The target is an archaeal dephospho-CoA kinase, the enzyme that catalyzes the last step of coenzyme A synthesis. The site on it is a helical surface with adjoining loops and part of a strand, where nonpolar and charged side chains lie close together. All structures and binding outcomes here are predictions from modeled complexes, not measurements.

Target sequence: MIICITGMPGAGKSLVGEMLATKGFKEVEMSASVKERMAENGIEVNKDSIRNFSLNARKEYGNDVVARWTIEKIRKLPAKDILIVGLRSADEAKYFKTLENVTIISVVAPKMMRFDRLVERKREDDPKNYSDFENREEKEKQFGIASAMEHAKYTIRNSGSIDELRSKVEKVLNEIEQREKEEKAKEHGKKSA

Starting binder, a helical miniprotein of 63 residues: SDEEEERINRDFRAARDMLTEYLRDVGGLVARKTRAFIRMLPAYRAAGTSFDDMFRAFKRYMA

The predicted pose of the binder on its target:
Amino acid sequence: MIICITGMPGAGKSLVGEMLATKGFKEVEMSASVKERMAENGIEVNKDSIRNFSLNARKEYGNDVVARWTIEKIRKLPAKDILIVGLRSADEAKYFKTLENVTIISVVAPKMMRFDRLVERKREDDPKNYSDFENREEKEKQFGIASAMEHAKYTIRNSGSIDELRSKVEKVLNEIEQREKEEKAKEHGKKSA
Amino acid sequence: SDEEEERINRDFRAARDMLTEYLRDVGGLVARKTRAFIRMLPAYRAAGTSFDDMFRAFKRYMA
């Protein structure tokens, strides 16, 4: 089972990721696929070189190339349950949506809760006030994360307790598992005519 | 001052809209107190209160 999570900053993606980790999902970052390709080409990794390499790769191979590299990496892993993090564009989401064993989950929360969480978190890149928050929200929309979220099969709303969130995650996992069983049954149930 | 008035109105609308959205996810006492605070926003607007100050006041009111 391969799950890809997306959502705006402060929605609770990290907490959902931790819950999946306790269920044995191995996390795979899309940026790690970029860094591996850079290392294979002898390119030193920093913020500018990652950005430039990624832009050139998308220009040369298509806007979904990092998603394709990520699937190649996953196919070589022994783990069966994978969590993909770092989905940033609609084109990447569209590619994942074409794969039967990849399910996109959107994690959402009210804007007020996301603002409060980020301001209280006080990491170096977190907004310090409302003006910073709005600027970051606009930039995240410009990168196509809102469009990527529209391709999600399931939406988990993180507006309540941790226990409520855990129950929603478990319910979605059960639904994915059931859907995959039903799709495999359809493939084996082909009619002769 | 026209710029200041526009900023005050933007901050007022932002606070109102954000708290109105929040109401869709909460019930009971939290919803009741949030609605009550939304009714106080015009007074904060009249005082020229920034968004961040209105939000801090909201958090104190809810505590």
């Amino acid at each position: 089972m391969i799950i890809c999570i997306t959502g705006m900053p402060g929605a609770g993606k990290s907490l959902v990721g931790e819950m999946l980790a306790t269920k044995g999902f191995k996390e795979v970052e899309m940026s790690a696929s970029v860094k591996e390709r850079m290392a294979e080409n002898g390119i030193e990794v920093n913020k500018d070189s990652i950005r430039n390499f990624s832009l050139n790769a998308r220009k040369e191979y298509g806007n979904d190339v990092v998603a394709r590299w990520t699937i190649e990496k996953i196919r070589k892993l022994p783990a069966k349950d994978i969590l993909i993090v770092g989905l940033r564009s609609a084109d990447e989401a569209k590619y994942f949506k074409t794969l039967e064993n990849v399910t996109i989950i959107s994690v959402v929360a009210p804007k007020m809760m996301r603002f409060d969480r980020l301001v209280e978190r006080k990491r170096e890149d977190d907004p310090k006030n409302y003006s910073d928050f709005e600027n970051r929200e606009e930039k995240e929309k410009q990168f196509g994360i809102a469009s990527a979220m529209e391709h999600a099969k399931y939406t988990i709303r993180n507006s309540g307790s941790i226990d409520e969130l855990r129950s929603k995650v478990e319910k979605v996992l059960n639904e994915i598992e059931q859907r995959e069983k039903e799709e495999k049954a359809k493939e084996h149930g082909k009619k002769s005519a | 001052s026209d710029e200041e008035e526009e900023r005050i109105n933007r901050d007022f609308r932002a606070a109102r809209d954000m708290l109105t959205e929040y109401l869709r996810d909460v019930g009971g006492l939290v919803a009741r107190k949030t609605r009550a605070f939304i009714r106080m926003l015009p007074a904060y607007r009249a005082a020229g209160t920034s968004f961040d100050d209105m939000f801090r006041a909201f958090k104190r009111y809810m505590a």

Throughout, residues numbered above 100 belong to the target, and the rest to the binder. On the binder's first helix, Ala14 meets Tyr130, Met18 lies against Lys111, Met112 and Tyr130, and Tyr22 covers Met112 and Met113. Glu21 hydrogen-bonds to the Lys111 backbone, and Asp25 forms a salt bridge with Arg157. On the third helix, Phe51 and Phe55 flank Phe115, Asp52 hydrogen-bonds to the Tyr130 backbone, and Lys59 pairs with Asp116 and Glu120.

Each design makes several swaps in the working design, the best so far, which is initially the starting binder.

## Design 1: Asp25, Phe51 and Asp52

With tryptophan in place of Asp25, isoleucine in place of Phe51 and glutamine in place of Asp52, predicted binding comes out weaker than for the working design.

Tryptophan extends to Val108 and Ala109 but cannot form the Arg157 salt bridge. Isoleucine still meets Phe115 and Tyr130, while glutamine trades Asn129 and the backbone hydrogen bond for Val119. Elsewhere, Arg56 gains a salt bridge to Glu120, and packing shifts, with Tyr22 leaving Met113. The gains apparently do not repay the lost polar bonds, and the swaps are dropped.

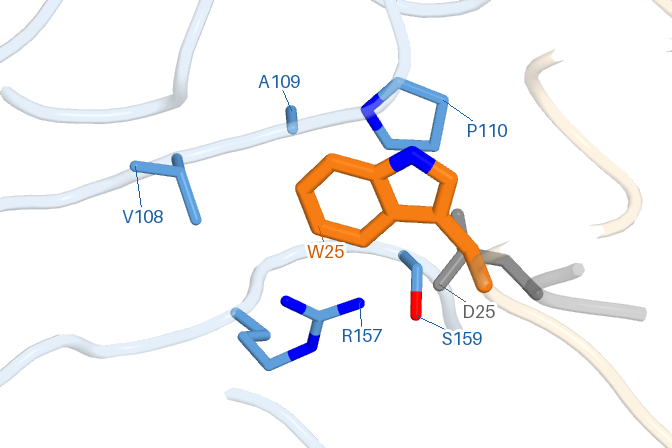
Tryptophan in place of Asp25 near Val108, Pro110 and Arg157, with the old side chain gray, the new one orange and target residues blue. In every panel, a dashed line is a polar contact in that particular model; the text goes by what most predictions agree on, which may be fewer bonds.

## Design 2: Ala14, Asp25 and Phe55

In the variant with leucine in place of Ala14, serine in place of Asp25 and leucine in place of Phe55, the predicted interaction is greatly weakened.

The model finds no reliable placement for the binder, so explanations must be inferred from the old contacts. Serine lacks the charge to pair with Arg157, and Leu55 removes the ring that spans Met112, Phe115 and Asp116. Leu14 may also crowd Tyr130.

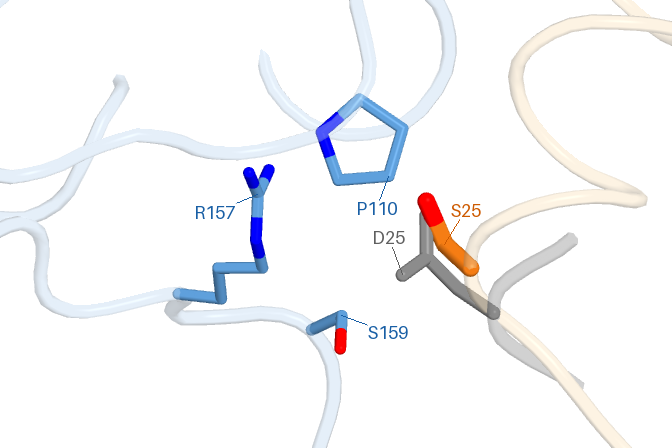
Serine in place of Asp25, with Pro110, Arg157 and Ser159.

## Design 3: Tyr22, Asp25 and Phe55

Upon putting valine in place of Tyr22 and leucine in place of both Asp25 and Phe55, the complex is predicted to form far less readily.

No dependable arrangement emerges. Both rings bordering Met112 give way to smaller aliphatic groups, probably leaving it poorly covered, and leucine offers Arg157 no countercharge.

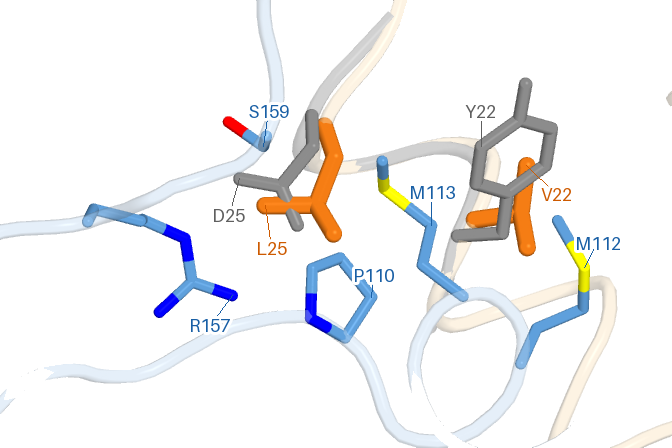
Leucine in place of Asp25 and valine in place of Tyr22, laid onto the earlier pose beside Met112, Met113 and Arg157.

## Design 4: Asp52, Phe55 and Lys59

With asparagine in place of Asp52, tyrosine in place of Phe55 and aspartate in place of Lys59, computed binding comes out much weaker.

The binder's position becomes uncertain. Asp59 would face Asp116 and Glu120 with like charge, turning attraction into likely repulsion. The added hydroxyl at 55 and the neutral amide at 52 may contribute too.

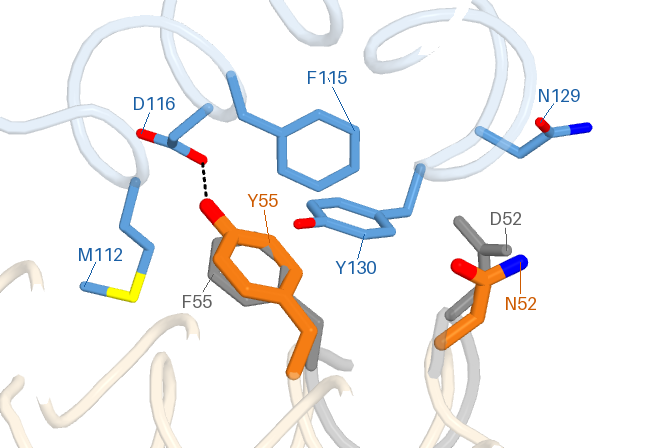
Tyrosine in place of Phe55 and asparagine in place of Asp52, with Phe115, Asp116 and Tyr130.

## Design 5: Met18, Asp25 and Lys59

In the variant with serine in place of Met18, methionine in place of Asp25 and leucine in place of Lys59, the modeled interaction is sharply weakened.

The complex has no well-defined geometry. Neutral side chains cannot maintain the salt bridges to Arg157, Asp116 and Glu120, and serine is probably too short to fill the space between Met112 and Tyr130.

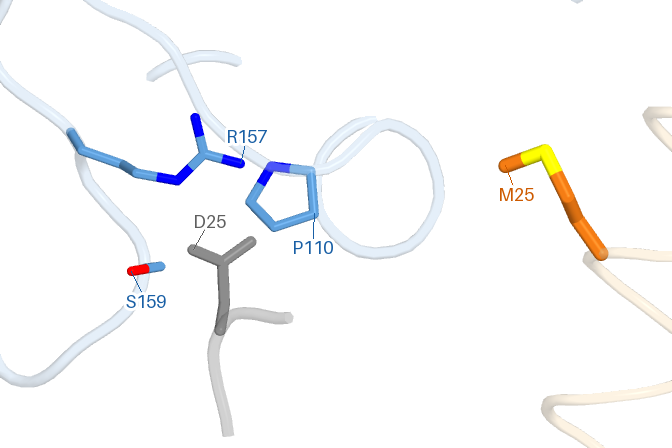
Methionine in place of Asp25, laid onto the earlier pose near Pro110, Arg157 and Ser159.

## Design 6: Leu19, Asp25 and Phe51

With glycine in place of Leu19, serine in place of Asp25 and valine in place of Phe51, the complex is expected to form much less readily.

Again the binder cannot be placed with confidence. Leu19 only grazes Met112, but glycine tends to destabilize a helix. Valine offers Phe115 and Tyr130 less surface than a ring, and the charge facing Arg157 is gone.

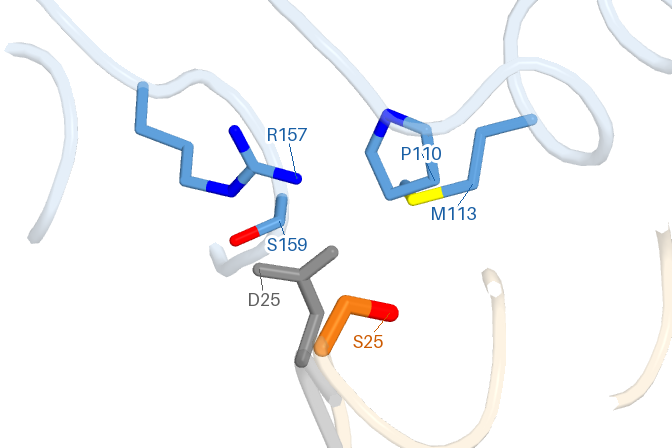
Serine in place of Asp25, laid onto the earlier pose with Pro110, Arg157 and Ser159.

## Design 7: Leu19, Asp52 and Phe58

With phenylalanine in place of Leu19, glycine in place of Asp52 and glutamine in place of Phe58, predicted binding comes out far weaker.

No trustworthy complex results. Glycine removes the side chain that meets Asn129 and the Tyr130 backbone. Positions 19 and 58 hardly reach Met112, so their swaps may instead disturb the binder's own packing.

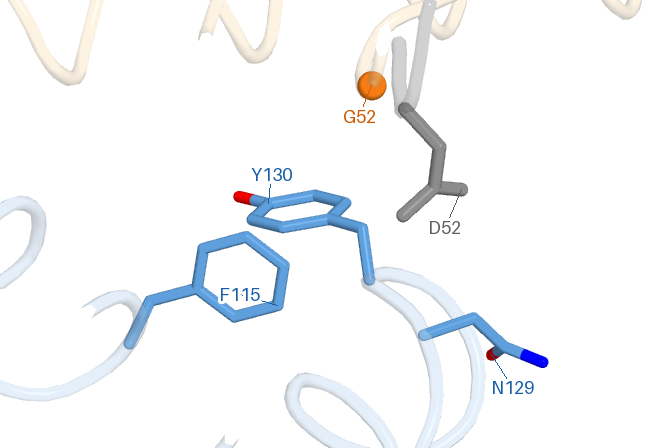
Glycine in place of Asp52, with Phe115, Asn129 and Tyr130.

## Design 8: Met18, Asp52 and Phe55

In the variant with glutamate in place of Met18, phenylalanine in place of Asp52 and tyrosine in place of Phe55, the computed interaction is severely weakened.

The docking is unresolved. Glutamate would bring charge against Met112 and Tyr130, where shedding water is costly, while phenylalanine cannot supply the hydrogen bond of Asp52. The share owed to Tyr55 is unknown.

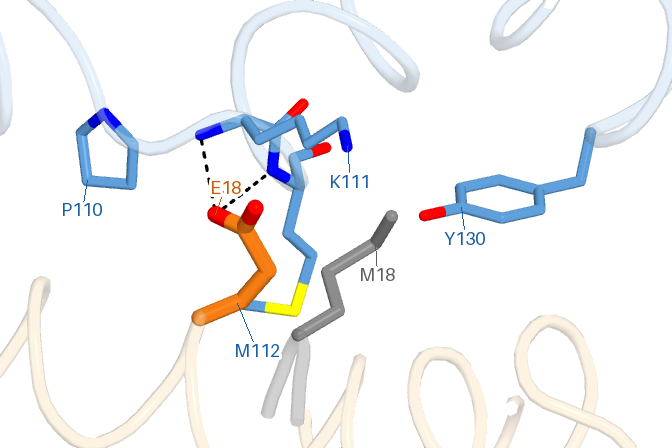
Glutamate in place of Met18, with Lys111, Met112 and Tyr130.

## Design 9: Glu21, Asp25 and Phe55

Upon introducing glutamine in place of Glu21 and glutamate in place of both Asp25 and Phe55, the modeled complex forms far less readily.

No convincing placement is found. The first two swaps are conservative: glutamine can still hydrogen-bond, and Glu25 keeps its charge. Suspicion falls on Glu55, an acid set against nonpolar Met112 and Phe115 and beside acidic Asp116.

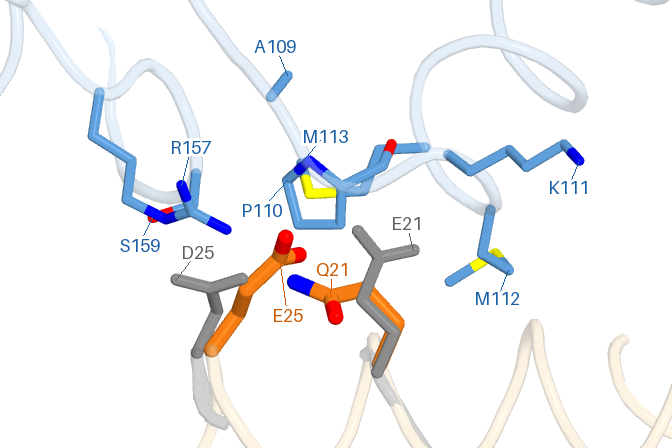
Glutamate in place of Asp25 and glutamine in place of Glu21, laid onto the earlier pose near Pro110, Lys111 and Arg157.

## Design 10: Ile8, Met18 and Phe55

With aspartate in place of Ile8, phenylalanine in place of Met18 and histidine in place of Phe55, expected binding comes out much weaker.

The model gives no firm orientation. A rigid ring may not fit where flexible methionine lies between Met112 and Tyr130, and histidine is a smaller, more polar partner for Phe115. Ile8 has no lasting target contact, so any effect there is probably indirect.

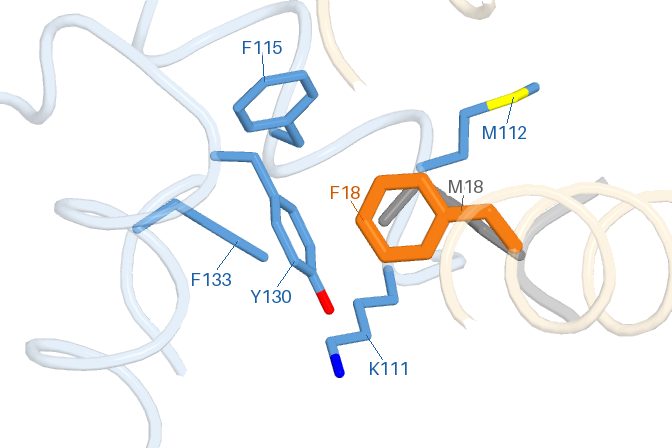
Phenylalanine in place of Met18, with Lys111, Met112 and Tyr130.

## Design 11: Tyr22, Phe55 and Phe58

In the variant with phenylalanine in place of Tyr22, tyrosine in place of Phe55 and arginine in place of Phe58, the predicted interaction is greatly weakened.

The binder settles into no clear position. Positions 22 and 55 stay aromatic, but one loses a hydroxyl and the other gains one, while arginine brings charge near Met112. Either the fit there is exacting or Arg58 disrupts the binder's packing; the design cannot distinguish these.

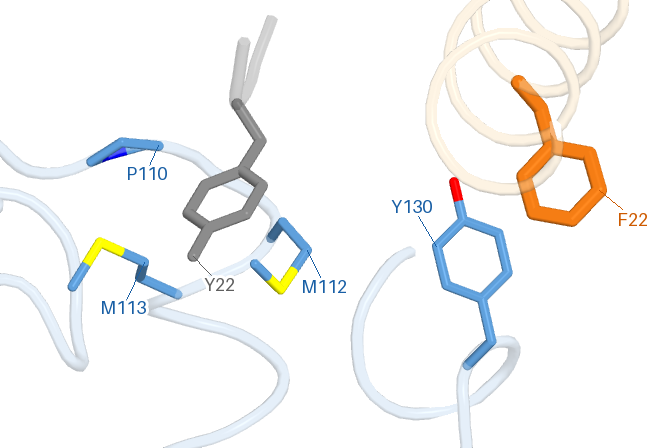
Phenylalanine in place of Tyr22, laid onto the earlier pose with Pro110, Met112 and Met113.

## Design 12: Glu5, Arg39 and Phe58

With aspartate in place of Glu5, alanine in place of Arg39 and tyrosine in place of Phe58, the complex is predicted to form more readily.

Position 5 and position 39, on the second helix, make no persistent target contact before or after. Tyr58 merely brushes Met112, as phenylalanine does. The contacts do not explain the gain, but all three swaps pass into the working design.

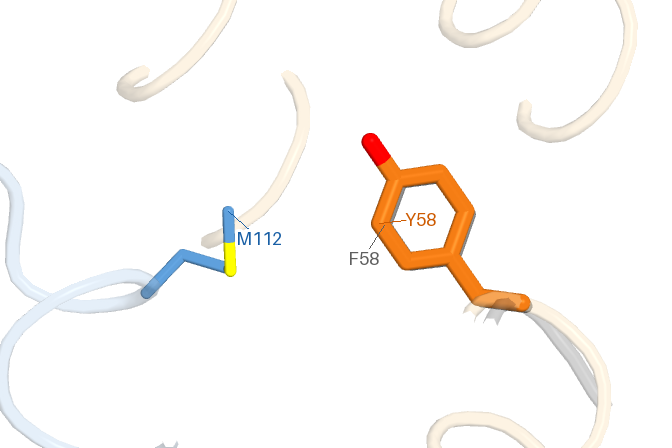
Tyrosine in place of Phe58, beside Met112.

## Design 13: Tyr22, Asp25 and Phe55

With phenylalanine in place of Tyr22, glutamate in place of Asp25 and isoleucine in place of Phe55, computed binding comes out far weaker than for the updated working design.

No reliable complex appears. Position 22, which now also meets Pro110, keeps its ring, and position 25 keeps its charge, though on a longer arm. Branched isoleucine is the largest change of shape and may cover Met112 and Phe115 poorly.

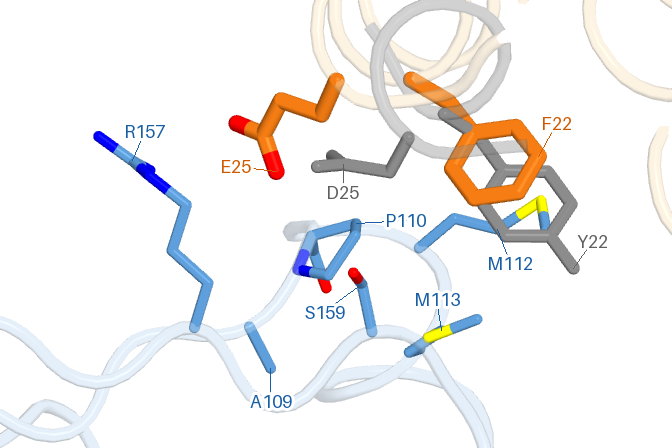
Phenylalanine in place of Tyr22 and glutamate in place of Asp25, with Pro110, Met112 and Arg157.

## Design 14: Glu21, Phe51 and Asp52

In the variant with tyrosine in place of Glu21, tryptophan in place of Phe51 and asparagine in place of Asp52, the modeled interaction is sharply weakened.

Placement is uncertain even though Phe55 and the salt-bridging residues remain. Both acids that hydrogen-bond to the target's backbone, at Lys111 and Tyr130, are replaced, and tryptophan may be too bulky beside Phe115.

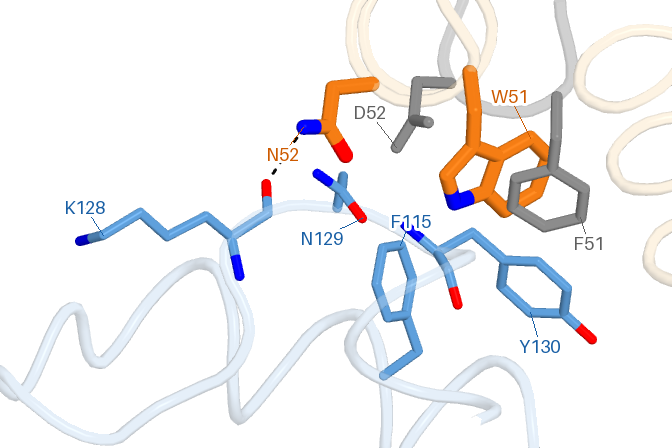
Asparagine in place of Asp52 and tryptophan in place of Phe51, with Phe115, Asn129 and Tyr130.

## Design 15: Ala14, Asp52 and Phe55

Upon putting lysine in place of Ala14, glutamate in place of Asp52 and glutamine in place of Phe55, the complex is expected to form much less readily.

The model reaches no secure arrangement. Lysine may crowd Tyr130, the longer acid may overshoot its backbone partner, and polar glutamine is a poor substitute for a ring against Met112 and Phe115.

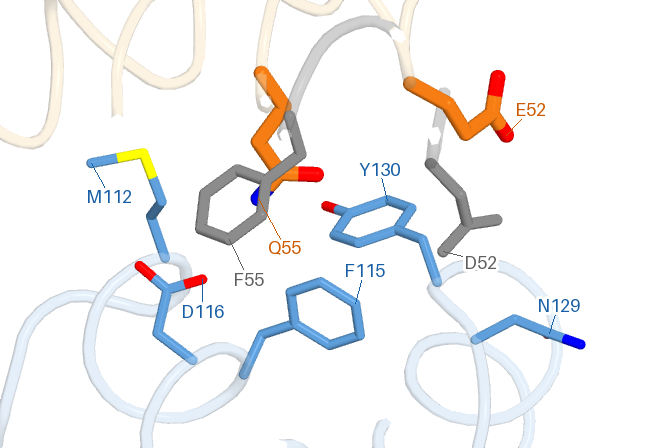
Glutamine in place of Phe55 and glutamate in place of Asp52, with Met112, Phe115 and Tyr130.

## Design 16: Glu21, Phe51 and Phe55

With proline in place of Glu21, leucine in place of Phe51 and aspartate in place of Phe55, predicted binding comes out far weaker.

The binding geometry is undetermined. Proline forfeits the side-chain hydrogen bond to Lys111 and may kink the first helix. Both rings flanking Phe115 disappear, and Asp55 would put like charge beside Asp116.

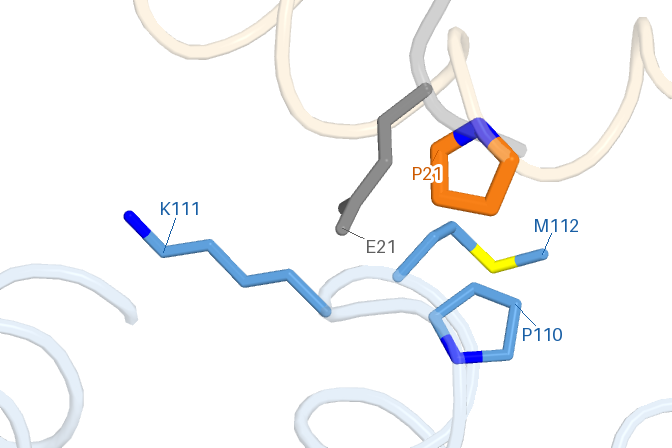
Proline in place of Glu21, laid onto the earlier pose with Pro110, Lys111 and Met112.

## Design 17: Glu4, Asn9 and Ala15

In the variant with aspartate in place of Glu4, glutamate in place of Asn9 and leucine in place of Ala15, the predicted interaction is strengthened.

None of these first-helix positions touches the target consistently, before or after, so contacts offer no explanation. Glutamate favors helices more than asparagine, and leucine might improve internal packing, but both ideas are conjecture. All three swaps join the working design.

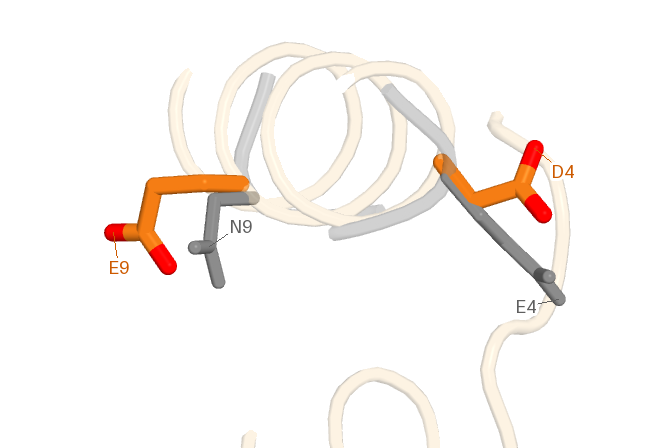
Aspartate in place of Glu4 and glutamate in place of Asn9, with no target residue near enough to draw.

## Design 18: Ala14, Leu19 and Asp25

With asparagine in place of Ala14, valine in place of Leu19 and serine in place of Asp25, the modeled complex forms less readily.

Asn14 still rests on Tyr130. Val19 loses the light touch on Met112, while Tyr58 presses closer to it. Ser25 only skims Pro110 and Ser159 and loses Arg157 altogether. That missing salt bridge is a plausible cause, and the working design stands.

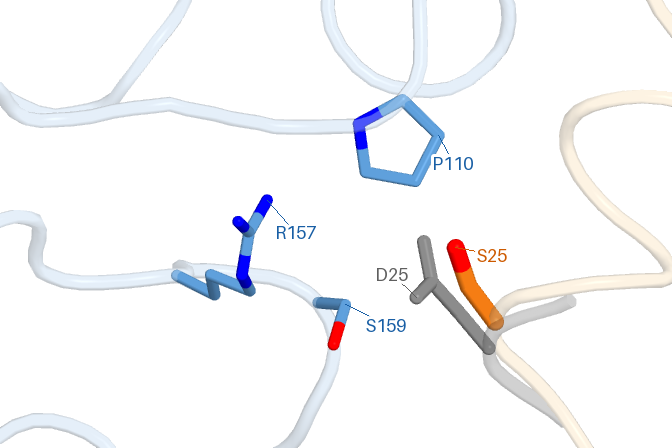
Serine in place of Asp25, with Pro110, Arg157 and Ser159.

## The resulting binder

The best overall is design 17, predicted to bind far better than the starting binder through a confidently modeled interface. It carries Asp4, Asp5, Glu9, Leu15, Ala39 and Tyr58.

Final sequence: SDEDDERIERDFRALRDMLTEYLRDVGGLVARKTRAFIAMLPAYRAAGTSFDDMFRAYKRYMA

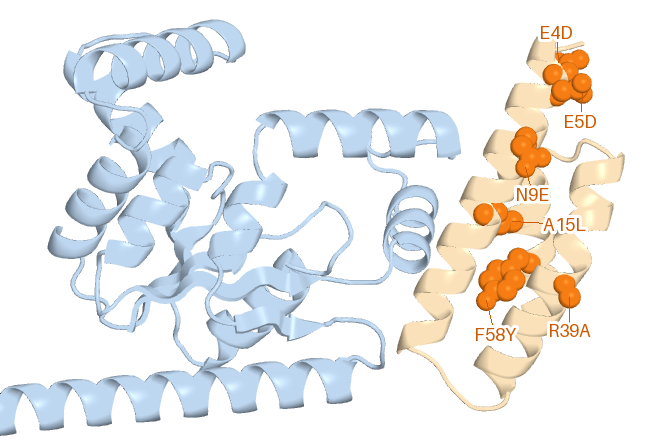
The whole final complex, with the target pale blue, the binder pale orange and side chains that differ from the start as orange spheres.

## What the target asks of a binder

The predictions favor a nonpolar center held by polar bonds at its edges. Flexible Met18 and aromatic Tyr22, Phe51 and Phe55 cover the target's Met112, Met113, Phe115 and Tyr130, with small Ala14 alongside. Around them, Asp25 supplies a short acid for Arg157, Lys59 supplies a base for Asp116 and Glu120, and Glu21 and Asp52 hydrogen-bond to the target's backbone.

The predictions argue against putting charge into that center, shrinking its rings, removing or reversing the salt-bridge charges, and placing glycine or proline in the contacting helices. Every design that replaces Phe55 fares far worse, and every one that replaces Asp25 loses ground, although no swap is tested alone. The predicted gains come from keeping the main contacts intact and varying positions that touch the target lightly or not at all.